Designing a minibinder against mannose-1-phosphate guanyltransferase beta

The target is a eukaryotic mannose-1-phosphate guanyltransferase beta, possibly a single domain of it: MALYLSHVRQTSPERLAEGDSFVGNVLVDPSAKIGQGCRIGPSVVIGPNVIIEDGVCLSSSTVLRGARICSHAWVQSSIIGWQSIVGKWVRMESVSVLGEDVIIQDELYVNGARILPHKNITVSSPDPQIIM

The starting binder: SGEDDEDDEELFEMMEAQIETLFELLEELNKNGDKDSKEYREFLEMFLEIFEVFARFDPRFRELYEEFMRRFMS

Predicted complex (target, then binder):
Amino acid sequence: MALYLSHVRQTSPERLAEGDSFVGNVLVDPSAKIGQGCRIGPSVVIGPNVIIEDGVCLSSSTVLRGARICSHAWVQSSIIGWQSIVGKWVRMESVSVLGEDVIIQDELYVNGARILPHKNITVSSPDPQIIM
Amino acid sequence: SGEDDEDDEELFEMMEAQIETLFELLEELNKNGDKDSKEYREFLEMFLEIFEVFARFDPRFRELYEEFMRRFMS
């Protein structure tokens, strides 16, 4: 385990995030943009061209290229697919998986939702389910 | 150095848990007969990217990637 992360630090150091907003190991693509007042980590992977807006809390999650996490969202234990948008003040947890181009509208609670691509989620999903 | 070692293990464990979740999701979708849809195939492509990202990080995910390929992309 430690040998492989040491290898990443030697060969791809730009992927290991540093700073006051980061807790533990966070892998961040250099092209990602991270707003102010965020708490990111532990165990977060952020892909290219991802936008994390102000005040976001993000932990134990993978955010794939082009996705946007809007202001004050709270995301834990989730996978956010390509180009997906997590709305402002969304609470997402307990392992939600968003496909490509999914939109979670503002102020929703998403718990364990497995959402296929191209869906627009307008109501909370408080119980684990697959949304097709 | 101890804090860094614990953080490294925590990241690997998160990745492993996410891979397991993705396997379970794909099995459930296959059981429901959705494997031929455009949306399902787009989801599989995203899934493959996740494997590639994780495998660059830890080669043990390479074996999981190859199992995934045999099972879902044959």

Nothing here has been tested at the bench, and the structures and effects on binding all come from computation.

The first mutant of the starting binder carries Ala17Lys, Val53Ile and Phe57Leu. Ala17 has no steady target contact, Val53 grazes target Val45, and Phe57 rests on target Leu5, Val8 and Leu27. The combination is predicted to improve binding and becomes the reference, the design on which further swaps are made and judged. Lys17 reaches target Val95, Ile53 brushes target Val45 and Leu64, and Leu57 keeps only target Leu27. Lysine's long hydrocarbon stem may cover a nonpolar spot that alanine cannot reach, though no swap can be credited individually.

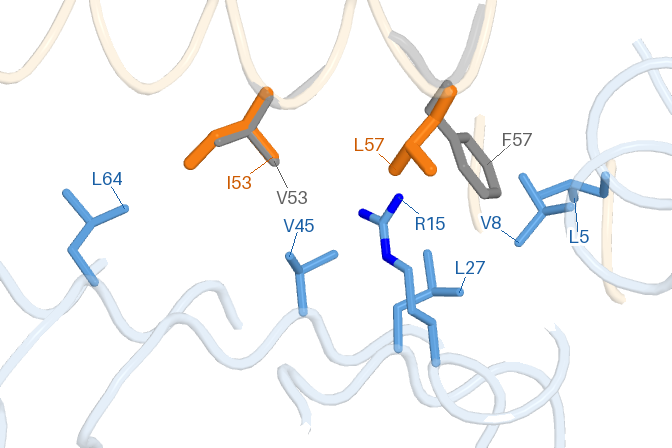
Phe57Leu and Val53Ile near target Leu5, Val8, Leu27, Val45 and Leu64, with old side chains in gray, new ones in orange and target residues in blue. In every panel, a dashed line is a polar contact in that particular model; some don't hold up in repeat predictions, and the text doesn't count them.

Met14Ile and Phe43Tyr come next. Binder Met14 lies against target Ser43 and Ser60, and Phe43 against target Val97, Gly99 and Leu116. Computed binding goes down sharply. Ile14 shifts to target Ser60 and Ser77, Tyr43 retains only target Val97, and binder Asp7 and Asp8 lose their hydrogen bonds to target Asn25. A branched residue at 14 may reseat the first helix, or the tyrosine hydroxyl may sit badly in a nonpolar patch.

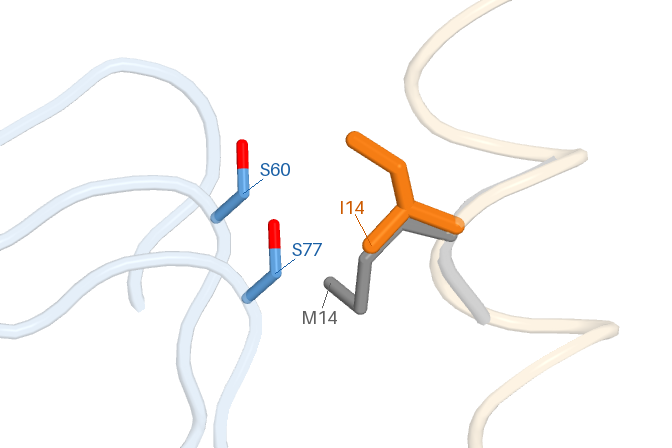
Met14Ile beside target Ser60 and Ser77, with the old binder laid onto the new pose.

Glu45Val and Ile50Trp alter the second helix, where the old side chains touch target Trp82 and Leu64, respectively. The pair is computed to be strongly unfavorable. Val45 stays on target Trp82, while Trp50 touches target Leu64 and hydrogen-bonds to target Thr62. On the first helix, however, Glu10, Leu11 and Gln18 all lose contacts, which suggests that the bulky indole gains its bond by displacing other parts of the binder.

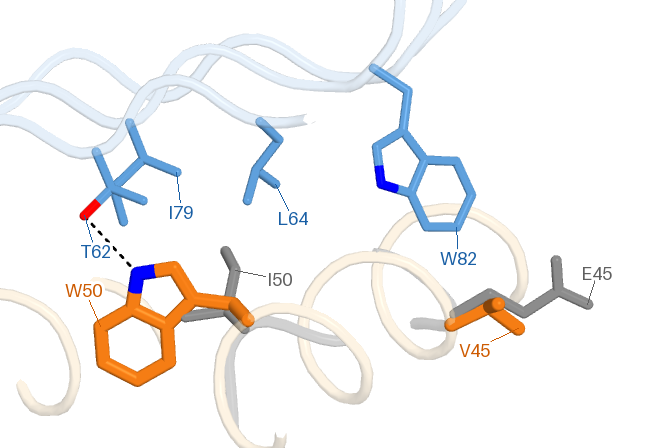
Ile50Trp and Glu45Val with target Thr62, Leu64, Ile79 and Trp82.

The following mutant combines Leu22Pro, Glu49Leu and Ile50Arg. Binder Leu22 and Ile50 sit on target Ile79 and Leu64, respectively, and Glu49 forms a salt bridge with target Arg65 and a hydrogen bond with target Trp82. These swaps are predicted to be severely deleterious, and the binder can no longer be placed reliably. Each is a plausible cause: proline disrupts a helix, leucine cannot make the glutamate's polar bonds, and arginine brings charge to a hydrophobic contact.

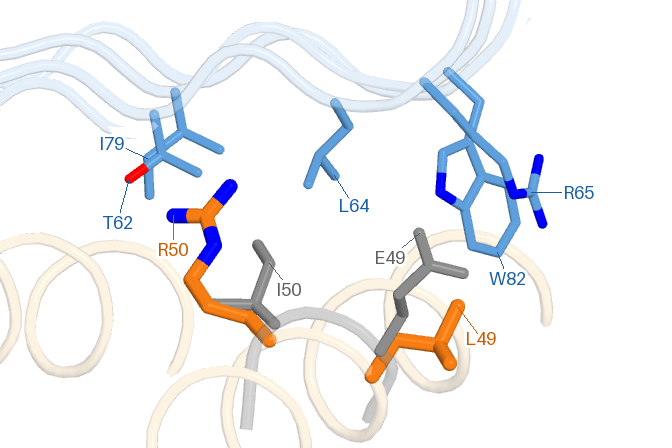
Glu49Leu and Ile50Arg laid onto the earlier pose, near target Thr62, Leu64, Arg65, Ile79 and Trp82.

Gln18His and Met46Leu change the middle of both interface helices. Gln18 hydrogen-bonds to target Thr62 and the backbone of target Ser60 and Ser78, and touches target Ile79. Met46 covers target Leu64, Trp82 and Gly99. The calculation favors this mutant, making it the reference. His18 hydrogen-bonds to target Ser77 and lies against target Ile79 and Val95. Leu46 keeps target Trp82, and binder Ile50 gains target Thr62 and Ile79. Histidine may suit this boundary between serines and hydrophobic residues because it offers both polar atoms and a flat face.

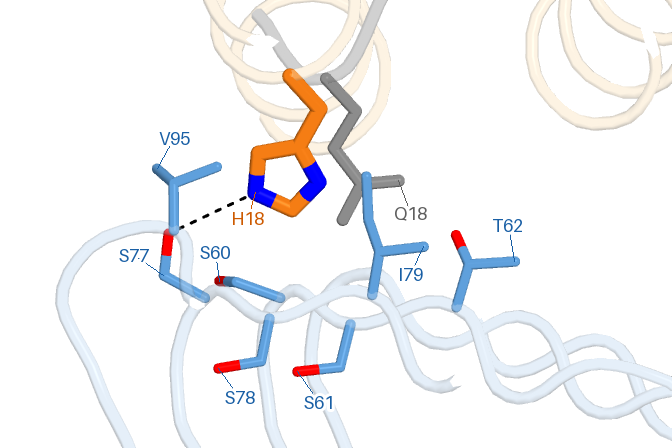
Gln18His among target Ser60, Thr62, Ser77, Ser78, Ile79 and Val95.

Asp5Pro, Glu20Lys and Leu29Ile all fall on the first helix. Asp5 and Glu20 make no lasting target contact, and Leu29 only skims target Met132. The set is predicted to be neutral, so the reference stays. Ile29 settles on target Leu116, while Pro5 and Lys20 remain out of contact. Changes away from the target, together with an exchange of similar side chains at the rim, probably leave little to gain or lose.

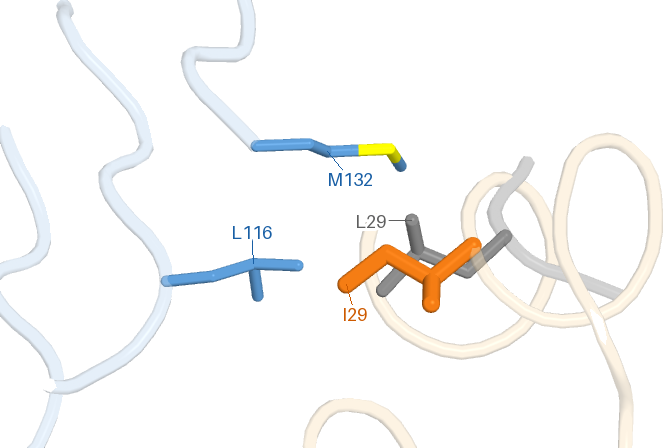
Leu29Ile with target Leu116 and Met132.

In the mutant with Glu42Met, Leu57Ile and Arg62Val, the outgoing residues touch target Pro117, touch target Leu27 and hydrogen-bond to target Tyr4, respectively. It is predicted to impair binding. Met42 adds target His118 and Ile57 adds target Val45, but Val62 makes no steady contact. Losing the arginine's hydrogen bond may outweigh the extra packing, and isoleucine is also less at home in a helix than leucine.

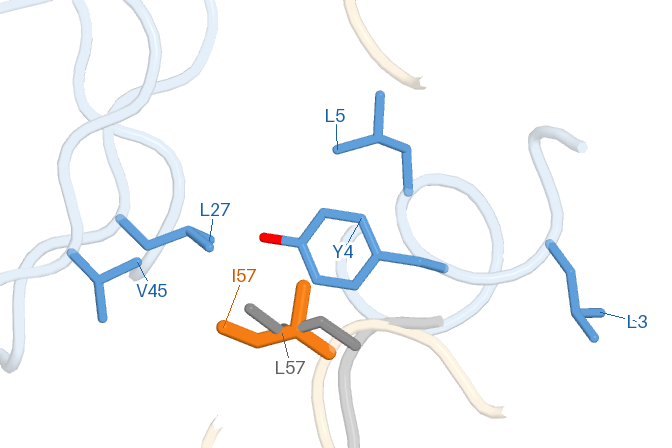
Leu57Ile near target Tyr4, Leu5, Leu27 and Val45.

Glu10Lys, Met14Leu and Glu42Asp are tried together. Binder Glu10 leans on target Pro42, Met14 on target Ser43 and Ser60, and Glu42 on target Pro117. The calculation heavily disfavors the mutant and finds no trustworthy pose. As with isoleucine earlier, a branched residue may fit the serines less well than slender methionine, but the charge reversal at 10 or the shorter acid at 42 could also be responsible.

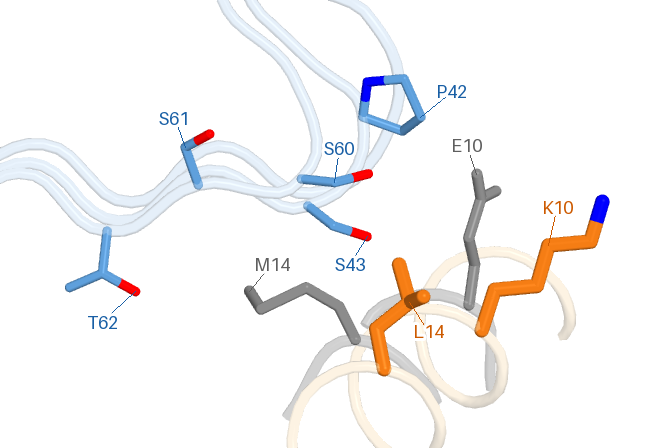
Met14Leu and Glu10Lys laid onto the earlier pose, near target Pro42, Ser43, Ser60, Ser61 and Thr62.

Glu45Trp, Leu57Phe and Arg62Phe introduce aromatic rings. In the reference, Glu45 grazes target Trp82, Leu57 contacts target Leu27, and Arg62 hydrogen-bonds to target Tyr4. The result is a large drop in computed binding. Trp45 packs against target Trp82 and Phe57 keeps target Leu27, but Phe62 finds no partner and binder His18 loses its bond to target Ser77. The added ring contact apparently does not make up for the lost polar ones.

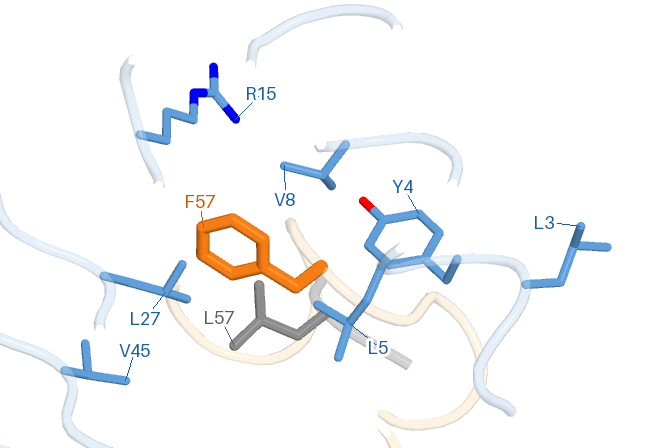
Leu57Phe with target Tyr4, Leu5, Val8, Leu27 and Val45.

Thr21Ile and Phe54Ile replace a binder residue resting on target Val95 and one that just reaches target Thr62. Together they are computed to be highly unfavorable, with no dependable placement of the binder. The modest original contacts do not explain so large an effect. Phe54 may help hold the binder's helices together, or position 21 may have little spare room.

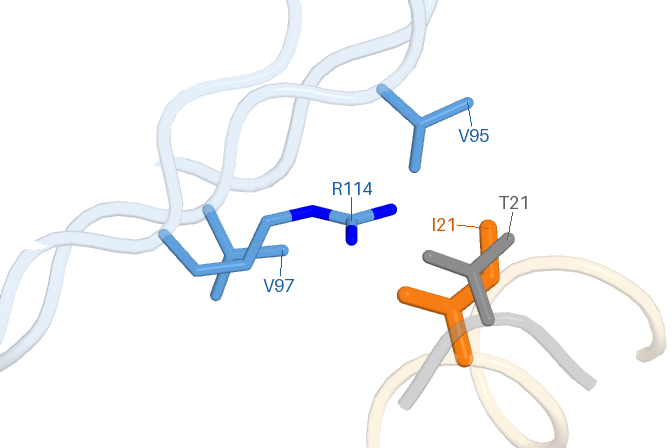
Thr21Ile near target Val95, Val97 and Arg114.

Leu29Ile returns alongside Phe43Met and Leu64Lys. Binder Leu29 skims target Met132, Phe43 contacts target Val97 and Leu116, and binder Leu64, on the third helix, has no steady contact. This mutant is predicted to be beneficial and takes over as the reference. Ile29 lightly touches target Leu116 and Met132, Met43 keeps target Leu116, and Lys64 stays clear of the target. Binder Glu42 regains a hydrogen bond to target His118, despite nearing the like charge of target Glu100, and Leu46 picks up target Leu64. Since Leu29Ile was part of a neutral set, a likelier explanation is that flexible Met43 lets the second helix settle, though Lys64 may contribute.

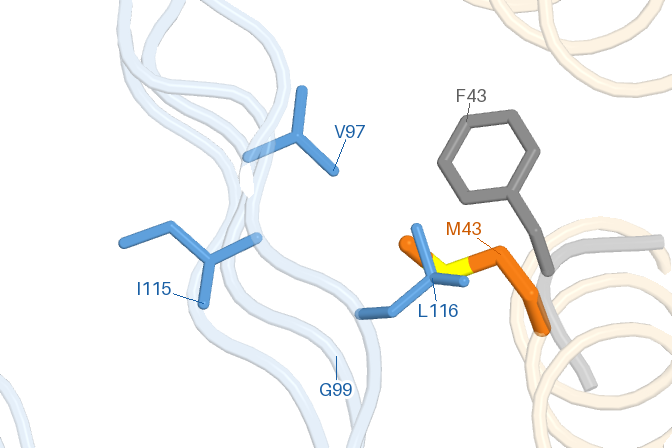
Phe43Met with target Val97, Gly99, Ile115 and Leu116.

Another mutant carries Met14Ala, Glu42Lys and Leu46Phe. Met14 contacts target Ser43 and Ser60, Glu42 hydrogen-bonds to target His118 close to target Glu100, and Leu46 nestles among target Leu64, Gly81, Trp82 and Gly99. Predicted binding is badly impaired, and the pose becomes uncertain. Lysine might be expected to suit the nearby target glutamate, but any such benefit could be swamped by a gap left at 14 or by a rigid ring crowding the site at 46.

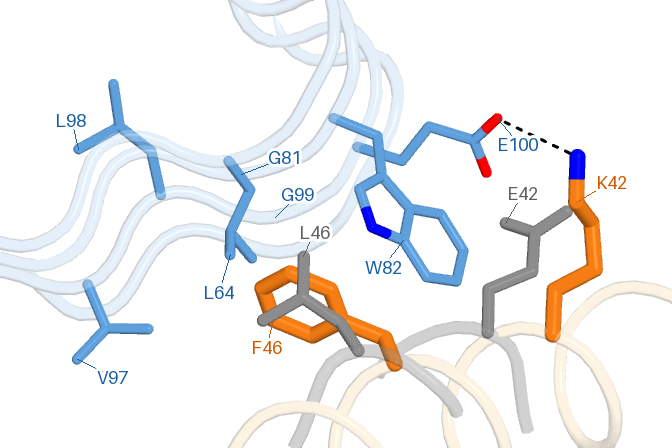
Leu46Phe and Glu42Lys near target Leu64, Gly81, Trp82, Gly99 and Glu100.

Asp8Ser, Glu39Trp and Leu57Met follow. Asp8 touches target Leu5, forms a salt bridge with target Arg9 and hydrogen-bonds to target Asn25. Glu39 lies on target Leu116 and Pro117, and Leu57 brushes target Tyr4, Leu5, Leu27 and Val45. Computed binding goes down. Trp39 adds target His118, while Met57 packs against target Tyr4 and Val45 and makes a backbone hydrogen bond with target Met1. Ser8, however, loses the aspartate's polar bonds, and neighboring Asp7 lets go of target Asn25. Weakening this anchor is the likely cost.

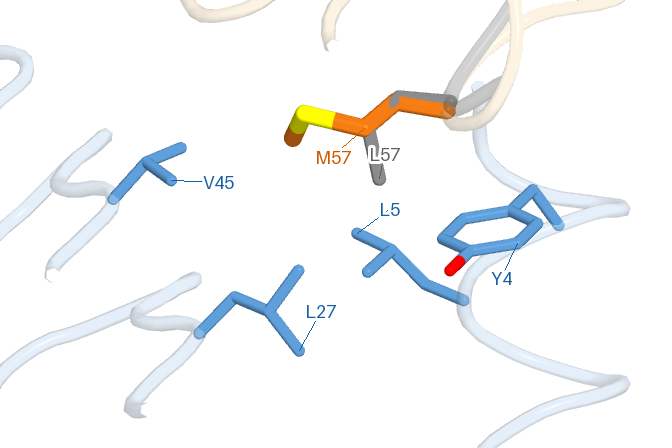
Leu57Met with target Tyr4, Leu5, Leu27 and Val45.

Ile53Lys, Phe54Gln and Asp58His affect the end of the second helix and the loop after it. The old residues make only glancing contacts: Ile53 with target Val45 and Leu64, Phe54 with target Thr62, and Asp58 with target Tyr4. The mutant is strongly disfavored by the calculation, which cannot settle on a pose. Polar side chains at 53 and 54 may undermine the binder's own hydrophobic packing, consistent with a structural role for Phe54.

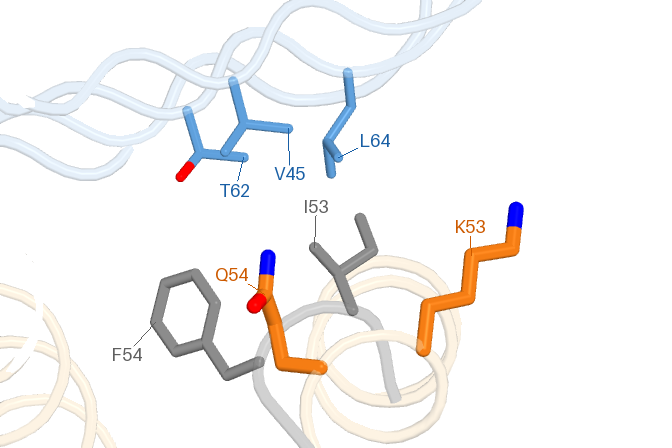
Phe54Gln and Ile53Lys laid onto the earlier pose, near target Val45, Thr62 and Leu64.

Next are Leu22Met, Leu25Met and Glu63Pro. Leu22 sits on target Ile79 and Val97, Leu25 on target Arg114 and Ile130, and Glu63 has no steady contact. The swaps are computed to be favorable and are carried forward in a new reference. Met22 keeps target Ile79, Met25 spans target Val97, Arg114 and Leu116, and binder His18 gains target Ser78. Unbranched methionines may mold better to these target strands. Pro63 stays out of contact, so any effect it has is probably indirect.

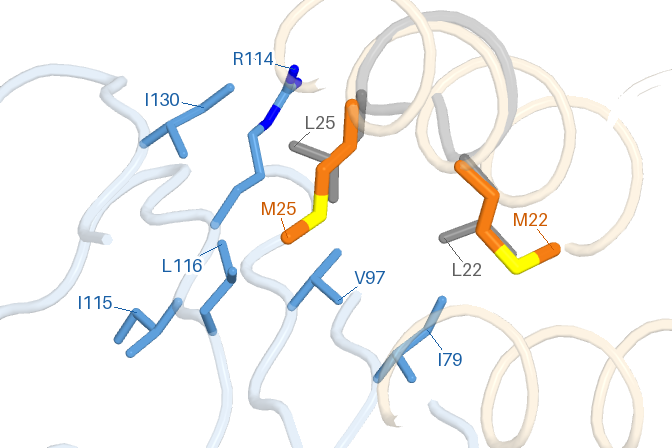
Leu25Met and Leu22Met with target Ile79, Val97, Arg114, Leu116 and Ile130.

Asp8Leu, Thr21Trp and Asp58Tyr put larger, less polar groups at the interface. Asp8 bonds to target Arg9 and Asn25 and touches target Ala2 and Leu5, Thr21 contacts target Val95, and Asp58 grazes target Tyr4. The mutant is predicted to be markedly deleterious, and the pose shifts. Trp21 spreads over target Ser77, Ile79 and Val95, while binder His18 loses its bond to target Ser77. Leu8 and Tyr58 only brush target Asn25 and Leu27, respectively. The indole probably intrudes on the histidine's site just as the aspartate anchor is removed.

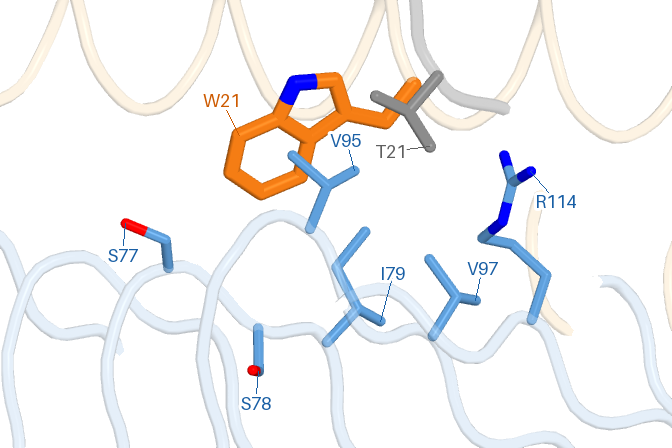
Thr21Trp among target Ser77, Ile79, Val95, Val97 and Arg114.

Asp7His, Met43Ile and Leu57Trp form another mutant. Asp7 touches target Gly24 and has a backbone hydrogen bond to target Asn25. Met43 covers target Gly99, Leu116 and Pro117, and Leu57 lightly contacts target Tyr4, Leu5, Leu27 and Val45. The calculation disfavors the change. His7 merely grazes target Asn25, Ile43 keeps only target Leu116, and Trp57 rests on target Leu27. Binder Leu11 also loses target Leu5 and Asn25. Shorter reach at 43 and a loosened first helix could both contribute.

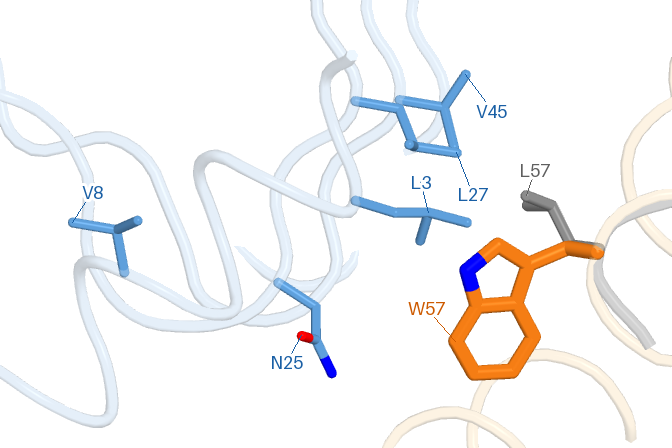
Leu57Trp with target Leu3, Val8, Asn25, Leu27 and Val45.

Asp8Ser is tried again, with His18Phe and Met22Asn. Asp8 holds target Arg9 and Asn25, His18 hydrogen-bonds to target Ser77 while touching target Ser78, Ile79 and Val95, and Met22 lies on target Ile79. Computed binding falls steeply. Ser8 has no steady contact, Phe18 packs on target Ile79, Val95 and Val97 without the hydrogen bond, and Asn22 leaves target Ile79. Binder Asp7 and Leu11 lose backbone hydrogen bonds too. The chemistry seems mismatched, with a nonpolar ring where a polar bond was and an amide where hydrophobic packing was.

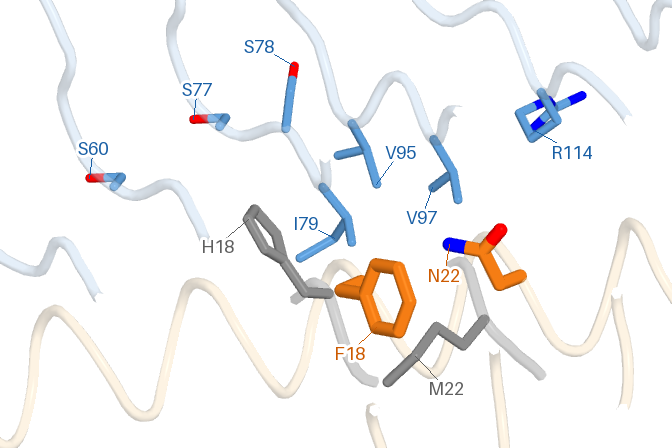
His18Phe and Met22Asn near target Ser77, Ser78, Ile79, Val95 and Val97.

Glu39Lys, Glu49Gln and Pro59Asp change residues around the edge of the interface. Glu39 touches target Pro117, Glu49 bonds to target Arg65 and Trp82, and Pro59 rests on target Tyr4. The net effect is predicted to be neutral, and the reference is kept. Lys39 contacts target Leu116, Pro117 and His118 and hydrogen-bonds to the Pro117 backbone, but approaches the like charge of target Lys119. Gln49 keeps its bond to target Trp82 without the salt bridge, and Asp59 only skims target Met1. Gains and losses may simply cancel.

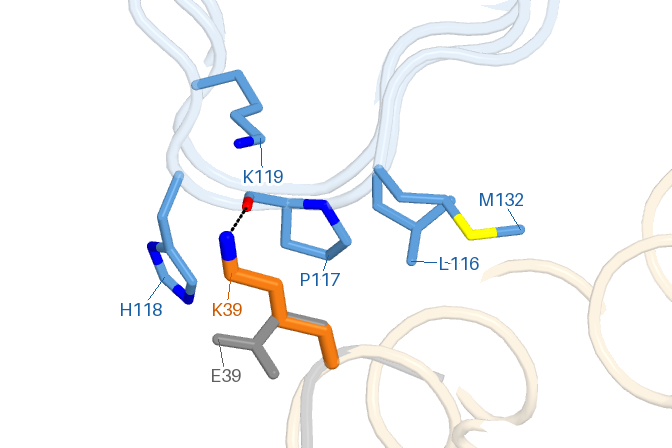
Glu39Lys with target Leu116, Pro117, His118, Lys119 and Met132.

The best design is therefore the reference established by Leu22Met, Leu25Met and Glu63Pro, which also retains Ala17Lys, Val53Ile, Phe57Leu, Gln18His, Met46Leu, Leu29Ile, Phe43Met and Leu64Lys. It is predicted to bind far better than the starting design, with a confidently modelled interface.

Its sequence: SGEDDEDDEELFEMMEKHIETMFEMLEEINKNGDKDSKEYREMLELFLEIFEIFARLDPRFRPKYEEFMRRFMS

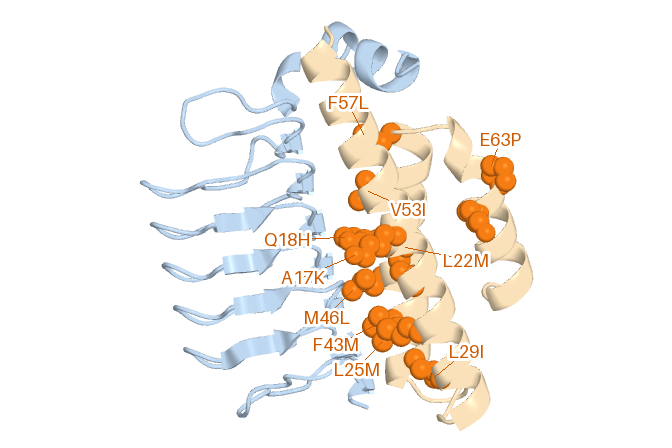
The whole final complex, with the target in pale blue, the binder in pale orange and side chains that differ from the start as orange spheres.

The predictions favor a binder that lays two helices across this target, with medium-sized nonpolar side chains in the center and polar bonds at specific sites. On the first helix, they favor Asp7 and Asp8 at target Asn25, with Asp8 also pairing with target Arg9, then Leu11 at target Ser43 and slender Met14 against target Ser43 and Ser60. Position 18 appears to need both hydrogen bonding and packing, which histidine supplies at target Ser77, Ile79 and Val95, flanked by binder Lys17 and a small Thr21. Flexible methionines at 22, 25 and 43 suit the surface formed by target Ile79, Val97 and Leu116. On the second helix, aliphatic Leu46 and Ile50 cover target Leu64, with Glu42 bonding to target His118 and a hydrogen-bonding residue at 49 meeting target Trp82. Binder Phe54, Leu57 and Arg62 seem worth keeping despite their light or intermittent contacts.

The calculations disfavor mutants with large rings at binder positions 21, 46 or 50, proline or asparagine at 22, polar residues at 53 and 54, or replacements for Asp8 or Met14. Added contact often comes with lower predicted binding when existing hydrogen bonds are lost. Because every swap is made in company, these preferences for individual positions remain inferences.